# Changing side chains on a minibinder for papillomavirus E6

Papillomavirus protein E6 poses a mixed chemical problem. Its aromatic and aliphatic side chains lie among charged ones, beside exposed backbone, so a binder has to cover greasy surface without leaving polar groups buried and unpaired.

Target sequence: MDLQQSPTPVTITEYCNTFGFSLKDIRLPCTFCRFYLTIQDLASFELKQFRLLWKGPFCYACCRSCMRLTAAFEVRKHYQCSCSCLFLEDLLGRPLQHIPMRCLLCLALLDYAEKLQHFCVREDFVLVRGNWRGYCRNCIRKE

Starting minibinder, 65 residues: NDIDLLFKFYEKISKKEQKKKEKKELKKVLKKALKRIKTGRLAGPPIKFNGKYVDFPAKLKLILN

Backbone model:
């Protein structure tokens, strides 16, 4: 048991713990632009509960700029439909709180309050790639 | 170099399973919308395709096909 190596890390916290780095010292490249993630990029990636991408011995993440660009491209290519926020629960037969959702623009996981904010601004939910999406509090339109 | 890599950061399912999920979820939405129109309740849930509401049975059937 003690002779086995640690499992391959899939979060930034696990990466730091496995290899003995502090967050300020790690150098993880973005898989899209190849620049190293800034501290703010690393925090964003971790907060969004993304998994690290391993290509053999090489580890990649995604910076905030490329995340937004690729998310926009994903919406353009894989948009399926939109649904009024007033009807999504009835449509799916599930409470809104229990419908998993990410942000259309930044892919942040939405909490219940962020989902409820759609009623205040009358913003639709969007089906992209088989997953329902909305806007997080930082991306939602505030008129 | 591929936009499809984005989903690997947040999804654990294969490309095949993802395509099946896309079709299944869309069919569920369209079937529910069509059922509400057929029963004469509301004109159906306000579902949009390309920014336009679709609330007539013939138009929903075209989208399903």
């Amino acid at each position: 048991m003690d002779l086995q190596q640690s499992p391959t890390p899939v979060t930034i916290t696990e990466y730091c713990n496995t290899f003995g780095f502090s967050l300020k010292d790690i150098r993880l490249p973005c898989t899209f632009c190849r620049f190293y993630l800034t501290i703010q990029d690393l925090a964003s990636f971790e907060l969004k509960q993304f998994r690290l991408l391993w290509k053999g011995p090489f580890c990649y993440a995604c910076c905030r700029s490329c995340m937004r660009l690729t998310a926009a491209f994903e919406v353009r290519k894989h948009y399926q439909c939109s649904c009024s926020c007033l009807f999504l629960e009835d449509l799916l037969g599930r409470p809104l709180q229990h419908i998993p959702m990410r942000c259309l623009l930044c892919l942040a996981l939405l909490d219940y309050a962020e989902k409820l904010q759609h009623f205040c601004v009358r913003e639709d939910f969007v089906l992209v790639r088989g997953n329902w999406r909305g806007y997080c509090r930082n991306c939602i339109r505030k008129e | 170099n591929d936009i499809d890599l984005l989903f690997k950061f947040y999804e654990k399912i294969s490309k095949k399973e993802q395509k099946k999920k896309e079709k299944k979820e869309l069919k569920k939405v369209l079937k529910k919308a069509l059922k509400r129109i057929k029963t004469g309740r509301l004109a159906g849930p306000p579902i949009k395709f390309n920014g336009k509401y679709v609330d007539f049975p013939a138009k929903l059937k075209l989208i399903l096909n």

Nothing here is measured in a lab: structures and outcomes alike are computed predictions. Each candidate changes several binder residues in the parent sequence, the best design so far, so no single change can take the credit or blame.

## Candidate 1: F9V/L26Q/K48Y

The binder's Phe9, on helix 1, sits in a target pocket lined by Thr31, Phe32, Phe45, Phe50, Leu53, Ala61 and Cys62. Leu26, on helix 2, grazes target Cys81, and Lys48, on the strand, forms a salt bridge with target Asp124.

Of the two designs, the parent sequence is by far the better predicted binder. The variant has no reliable placement on E6. Valine may be too short to fill the pocket, and tyrosine cannot keep the salt bridge.

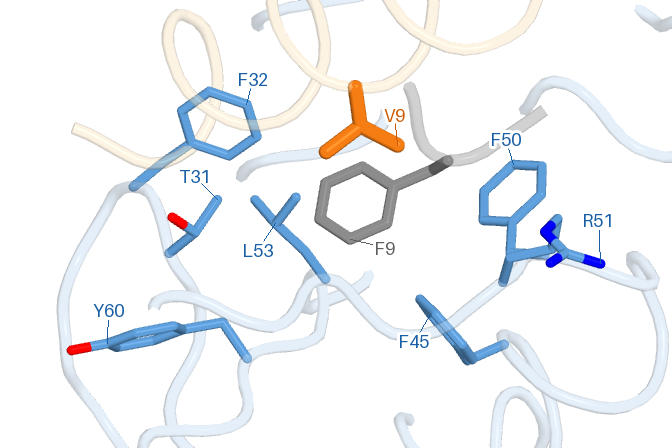
F9V overlaid on the parent's pose, with the old side chain gray, the new one orange and target residues, including Phe45, Phe50 and Leu53, blue. Throughout, dashed lines are the polar contacts of just the one model drawn; the discussion ignores those that don't recur across predictions.

## Candidate 2: I3L/F7Y/N50S

On helix 1, Ile3 rests against target Phe73 and Phe7 against target Arg129. The binder's loop residue Asn50 skims target Tyr79.

Benchmarked against the parent sequence, the variant ranks higher for predicted binding and replaces it. All three positions keep their partners, while binder Asp4 gains contact with target Phe73 and a hydrogen bond to target His78. Leucine's greater preference for helices may help seat this end.

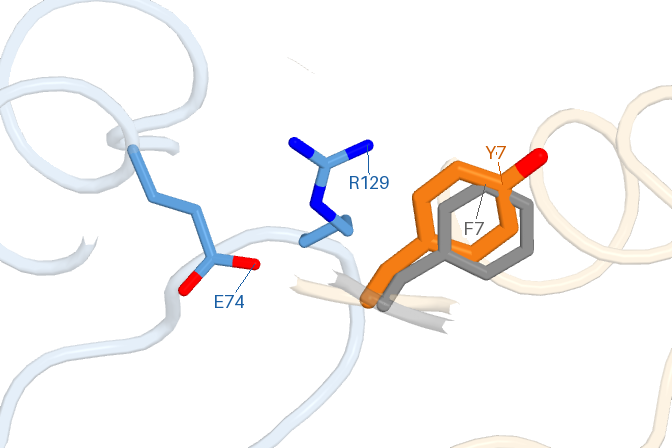
F7Y beside target Glu74 and Arg129.

## Candidate 3: L3H/Q18W/G51W

Leu3 touches target Phe73, Gln18 on helix 2 hydrogen-bonds to the backbone of target Arg129, and the loop's Gly51 lies near target Tyr79.

All told, the variant is predicted to bind far more weakly and is dropped. Its position on E6 is uncertain, though two bulky tryptophans could crowd the interface.

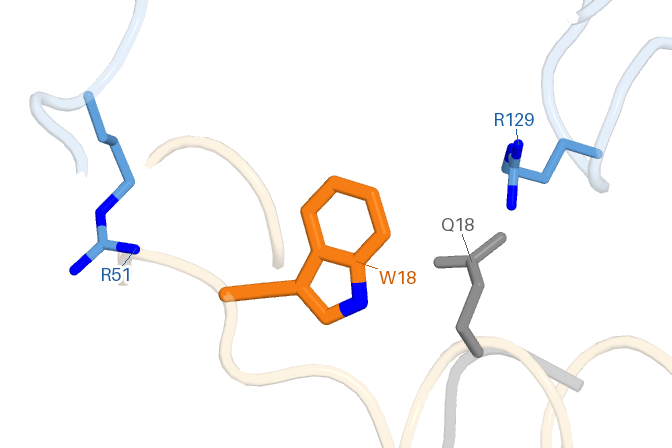
Q18W overlaid on the parent's pose, with target Arg51 and Arg129.

## Candidate 4: Y7L/F9I/K21R

Tyr7 lies against target Arg129, Phe9 fills the pocket, and Lys21 on helix 2 hydrogen-bonds to target Asn131.

Between the two, the predictions heavily favor the parent sequence, which stays. No convincing complex emerges. Isoleucine branches next to the backbone, a shape that may suit the pocket poorly.

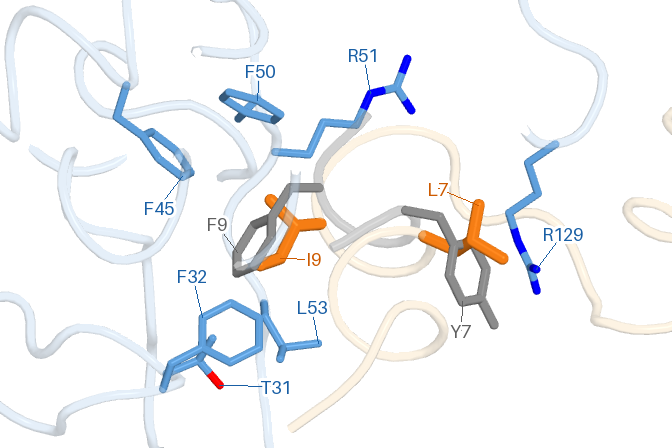
Y7L/F9I with target residues including Phe45, Phe50 and Arg129.

## Candidate 5: E11M/L42E/F49Y

Glu11 on helix 1 hydrogen-bonds to target Asn131, the loop's Leu42 covers target Phe87, and the strand's Phe49 meets target Cys81.

Against the parent sequence, the variant ranks far lower for modelled binding and is discarded. Its contacts cannot be read reliably, but a charge and a hydroxyl facing nonpolar surface are plausible costs.

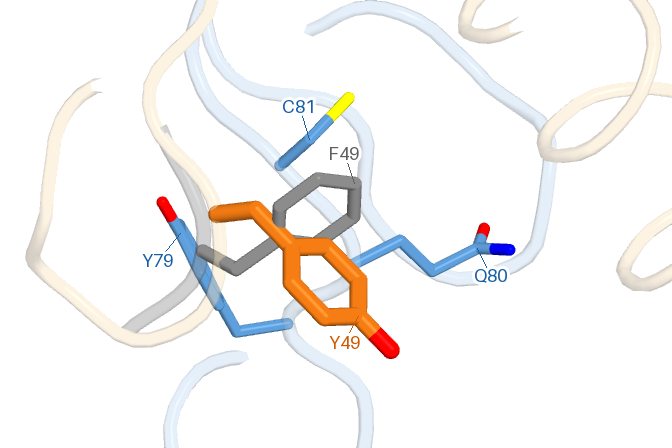
F49Y near target Tyr79, Gln80 and Cys81.

## Candidate 6: F9L/E11R/E22M

Phe9 occupies the pocket, Glu11 bonds to target Asn131, and Glu22 on helix 2 leans on target Arg129.

Overall, expected binding is much weaker, and the parent sequence stands. The variant finds no clear binding position. Besides shrinking the pocket residue, it removes two acids and adds an arginine, which nearby target arginines may repel.

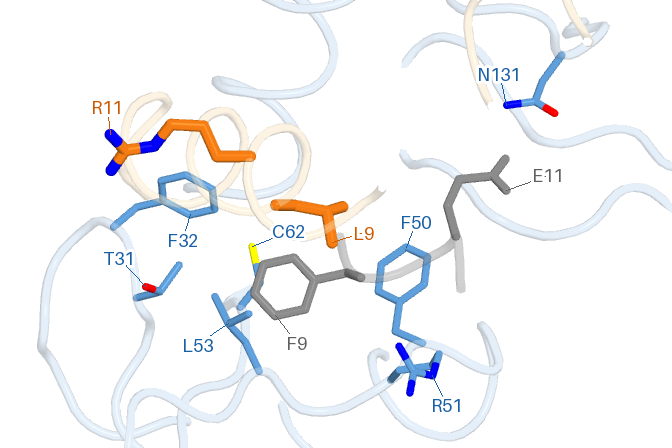
F9L/E11R overlaid on the parent's pose, with target residues including Phe50, Arg51 and Asn131.

## Candidate 7: L5E/K12G/L26I

Leu5 on helix 1 contacts target Phe32, Lys12 in the following loop lies along target Arg51, and Leu26 touches target Cys81.

Of the pair, the variant is the better predicted binder and becomes the parent sequence. Glu5 has no steady partner, Gly12 only brushes target Arg51, and Ile26 keeps its contact. These local contacts do not explain the gain. It may arise elsewhere, as binder Asp4 adds a backbone hydrogen bond, and binder Glu22 a salt bridge, to target Arg129.

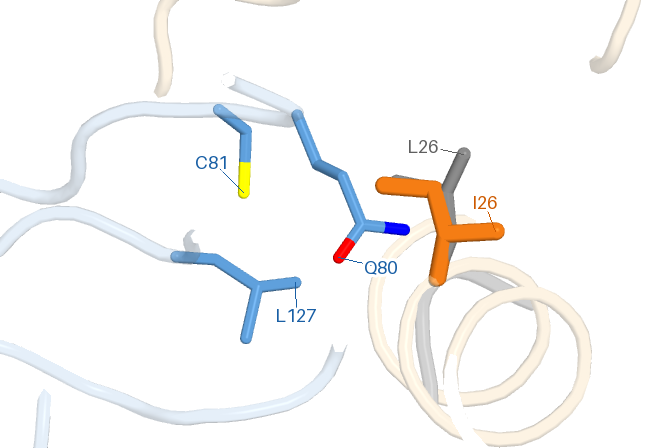
L26I among target Gln80, Cys81 and Leu127.

## Candidate 8: F9Y/G12F/R36K

Phe9 is in the pocket, Gly12 is close to target Arg51, and Arg36 on helix 2 pairs with target Asp90.

Set against the parent sequence, the variant ranks far lower for predicted binding and is not kept. Its docking is unresolved. The largely nonpolar pocket may have neither room nor a partner for tyrosine's hydroxyl.

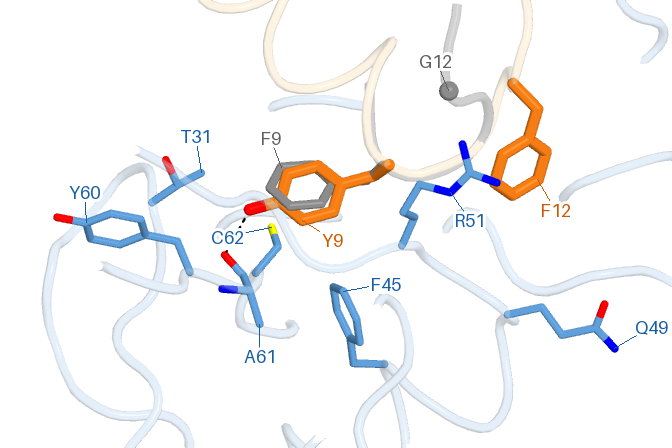
F9Y/G12F with target residues including Phe45, Arg51 and Cys62.

## Candidate 9: L6H/F9L/E22Q

Leu6 on helix 1 nestles against target Thr70, Ala71 and Leu107. The binder's Phe9 holds the pocket, and its Glu22 pairs with target Arg129.

On balance, the variant is predicted to bind more weakly, so the parent sequence remains. His6 hydrogen-bonds to target Glu74 but leaves target Ala71 and Leu107. Leu9 reaches target Met67 but loses the pocket's Thr31, Phe32, Phe50 and Ala61, and neutral Gln22 gives up the salt bridge. Poorer packing and the lost charge pair probably outweigh the new bonds.

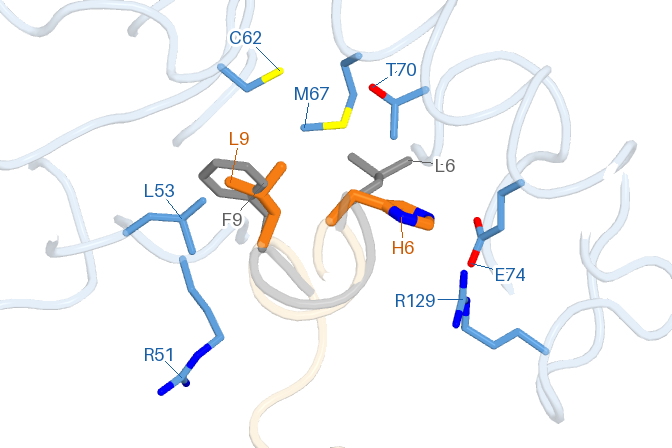
L6H/F9L with target residues including Leu53, Met67, Thr70 and Glu74.

## Candidate 10: L3N/Y10F/E25K

Leu3 contacts target Phe73. Tyr10 on helix 1 touches target Phe50 and hydrogen-bonds to target Glu74 and Arg133, while Glu25 on helix 2 bonds to target Trp132.

The stronger modelled binder, by a wide margin, is still the parent sequence. The variant cannot be placed with confidence. Phenylalanine lacks the hydroxyl that can bond to those charged side chains, which is one likely cost.

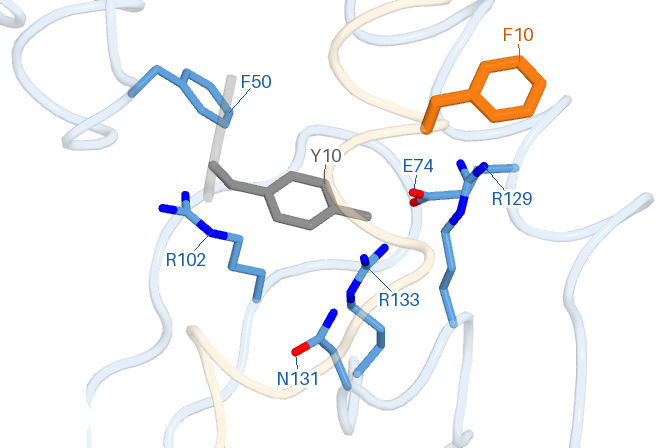
Y10F overlaid on the parent's pose, with target residues including Phe50, Glu74 and Arg133.

## Candidate 11: Q18A/K21H/P46A

Gln18 bonds to the backbone of target Arg129, and Lys21 to target Asn131. The loop's Pro46 touches target Phe87 and pairs backbones with target Ser84.

Compared with the parent sequence, the variant ranks higher for predicted binding and is carried forward. Ala18 makes no lasting contact, and Ala46 preserves both interactions. His21 keeps the bond to target Asn131 and adds packing and a hydrogen bond at target Gly130. This may offset losses elsewhere, including binder Glu22's salt bridge.

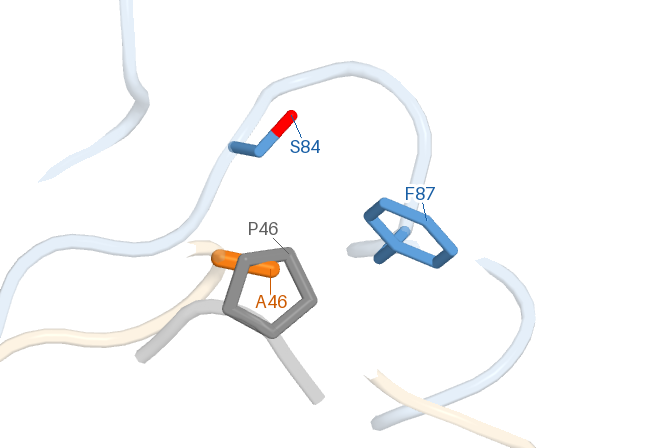
P46A beside target Ser84 and Phe87.

## Candidate 12: Y7S/H21F/S50N

Tyr7 covers target Arg129, His21 bonds to target Gly130 and Asn131, and binder Ser50 pairs backbones with target Gln80.

All told, computed binding is far weaker, and the changes are dropped. There is no dependable structure to inspect, but serine offers little packing surface and phenylalanine cannot make histidine's hydrogen bonds, so both may contribute.

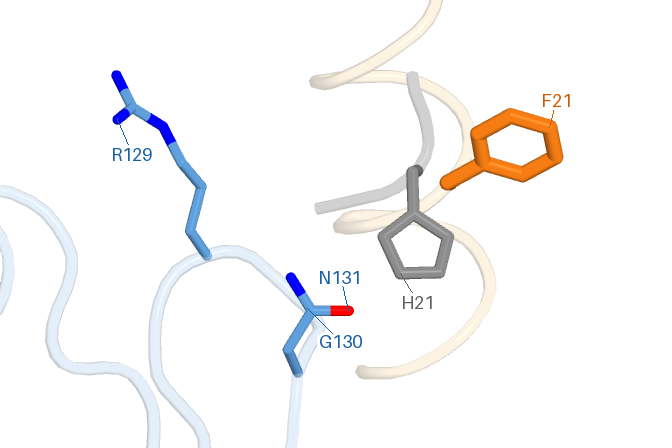
H21F overlaid on the parent's pose, with target Arg129, Gly130 and Asn131.

## Candidate 13: F9L/E22K/E25F

Phe9 sits in the pocket, Glu22 bonds to target His78 beside target Arg129, and Glu25 rests on target Gly130.

Of the two, the parent sequence is much the better predicted binder and is retained. The variant's placement is doubtful. Leucine may fit the pocket incompletely, and Lys22 could repel target Arg129.

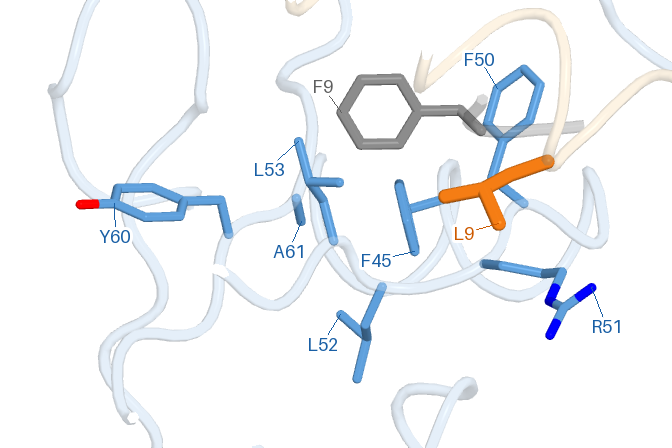
F9L among target residues including Phe45, Phe50 and Leu53.

## Candidate 14: K32L/L42M/K48R

Lys32 on helix 2 touches target Leu91, Leu42 meets target Phe87, and Lys48 makes backbone hydrogen bonds with target Tyr79 and Ser82.

Benchmarked against the parent sequence, the variant ranks higher for modelled binding and succeeds it. Leu32 settles on target Leu92, and Met42 spans target Phe87 and Leu91. Binder Arg48 keeps the bond to target Ser82 and forms a salt bridge with target Asp124. Broader hydrophobic cover and this charge pair plausibly both help.

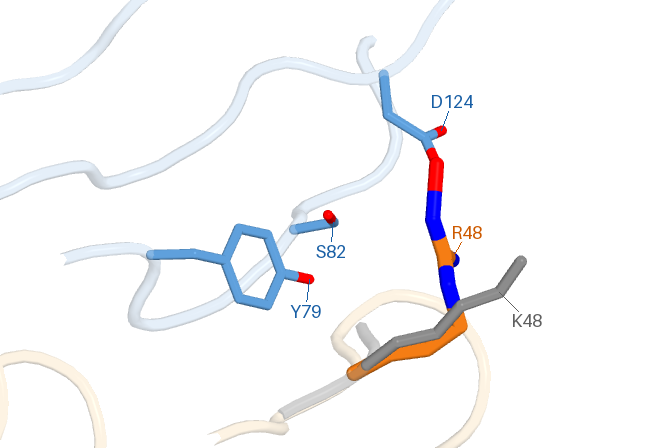
K48R with target Tyr79, Ser82 and Asp124.

## Candidate 15: F9M/E11T/A43P

Phe9 fills the pocket, Glu11 now only grazes target Arg51 and Asn131, and the binder's loop residue Ala43 skims target Phe87.

Taken together, the changes strengthen predicted binding and enter the parent sequence. Met9 keeps every pocket contact except target Thr31, perhaps because its flexible, unbranched chain adapts where branched or hydroxyl-bearing ones cannot. Thr11 stays peripheral, Pro43 closes onto target Phe87, and binder Leu3 gains contact with target Glu74 and Lys77.

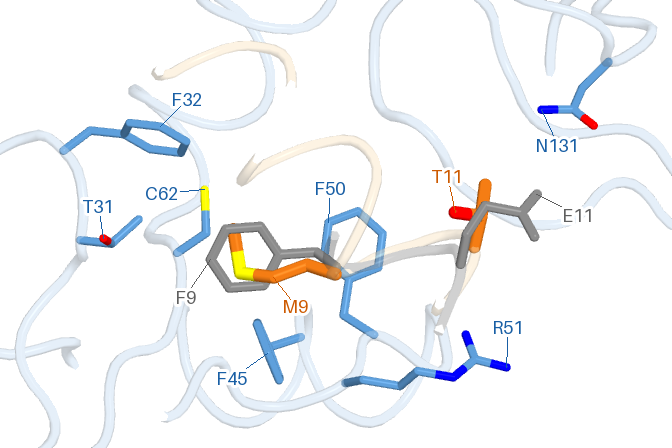
F9M/E11T with target residues including Phe32, Phe45, Phe50 and Asn131.

## Candidate 16: K35E/R41K/Y53N

Lys35 on helix 2 has no regular target partner. In the binder's loops, Arg41 pairs with target Asp90 and Tyr53 hydrogen-bonds to target Gln80.

Neither design is clearly the better predicted binder, so the parent sequence stays. Glu35 and Asn53 make no stable contact, and Lys41 loses the salt bridge. The lost polar contacts appear to contribute little.

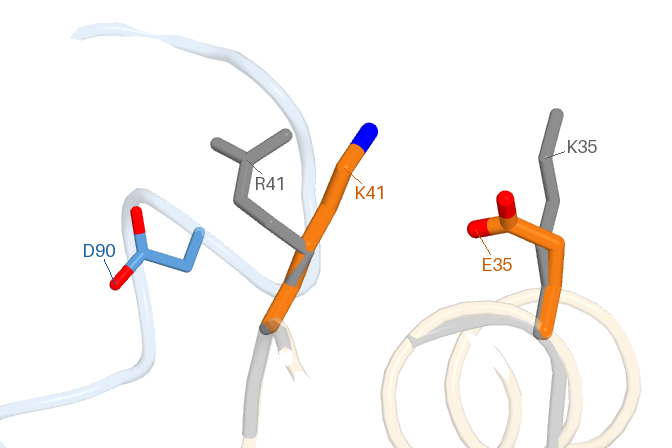
K35E/R41K with target Asp90.

## What E6 wants from a binder

The best design is candidate 15, which accumulates the changes from candidates 2, 7, 11, 14 and 15 and ranks far above the start for predicted binding.

Final sequence: NDLDELYKMYTGISKKEAKKHEKKEIKKVLKLALKRIKTGRMPGPAIRFSGKYVDFPAKLKLILN

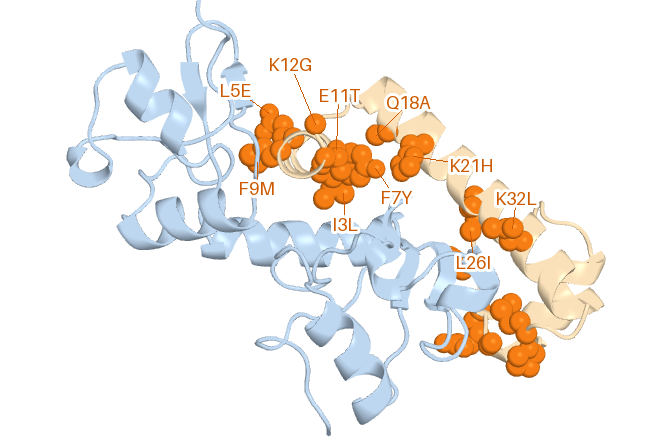
The whole final complex, with the target pale blue, the binder pale orange and side chains that differ from the start as orange spheres.

The predictions favor a first helix that places methionine or phenylalanine at position 9, in the pocket around target Phe45, Phe50 and Leu53. On the same helix they favor leucines at 3 and 6, an aromatic ring at 7 against target Arg129, and tyrosine at 10 bonding to target Glu74 and Arg133.

Further along, favored designs have histidine at 21 for target Gly130 and Asn131, an acid at 22 near target His78 and Arg129, and nonpolar residues at 32, 42 and 43 over target Phe87, Leu91 and Leu92. Binder positions 46, 48 and 50 pair with the target's backbone, and arginine at 48 reaches target Asp124.

The predictions disfavor valine, isoleucine, leucine or tyrosine at 9, polar residues at 3, phenylalanine at 10 or 21, and loss of the acid at 22. Each of these preferences is inferred from changes made in groups.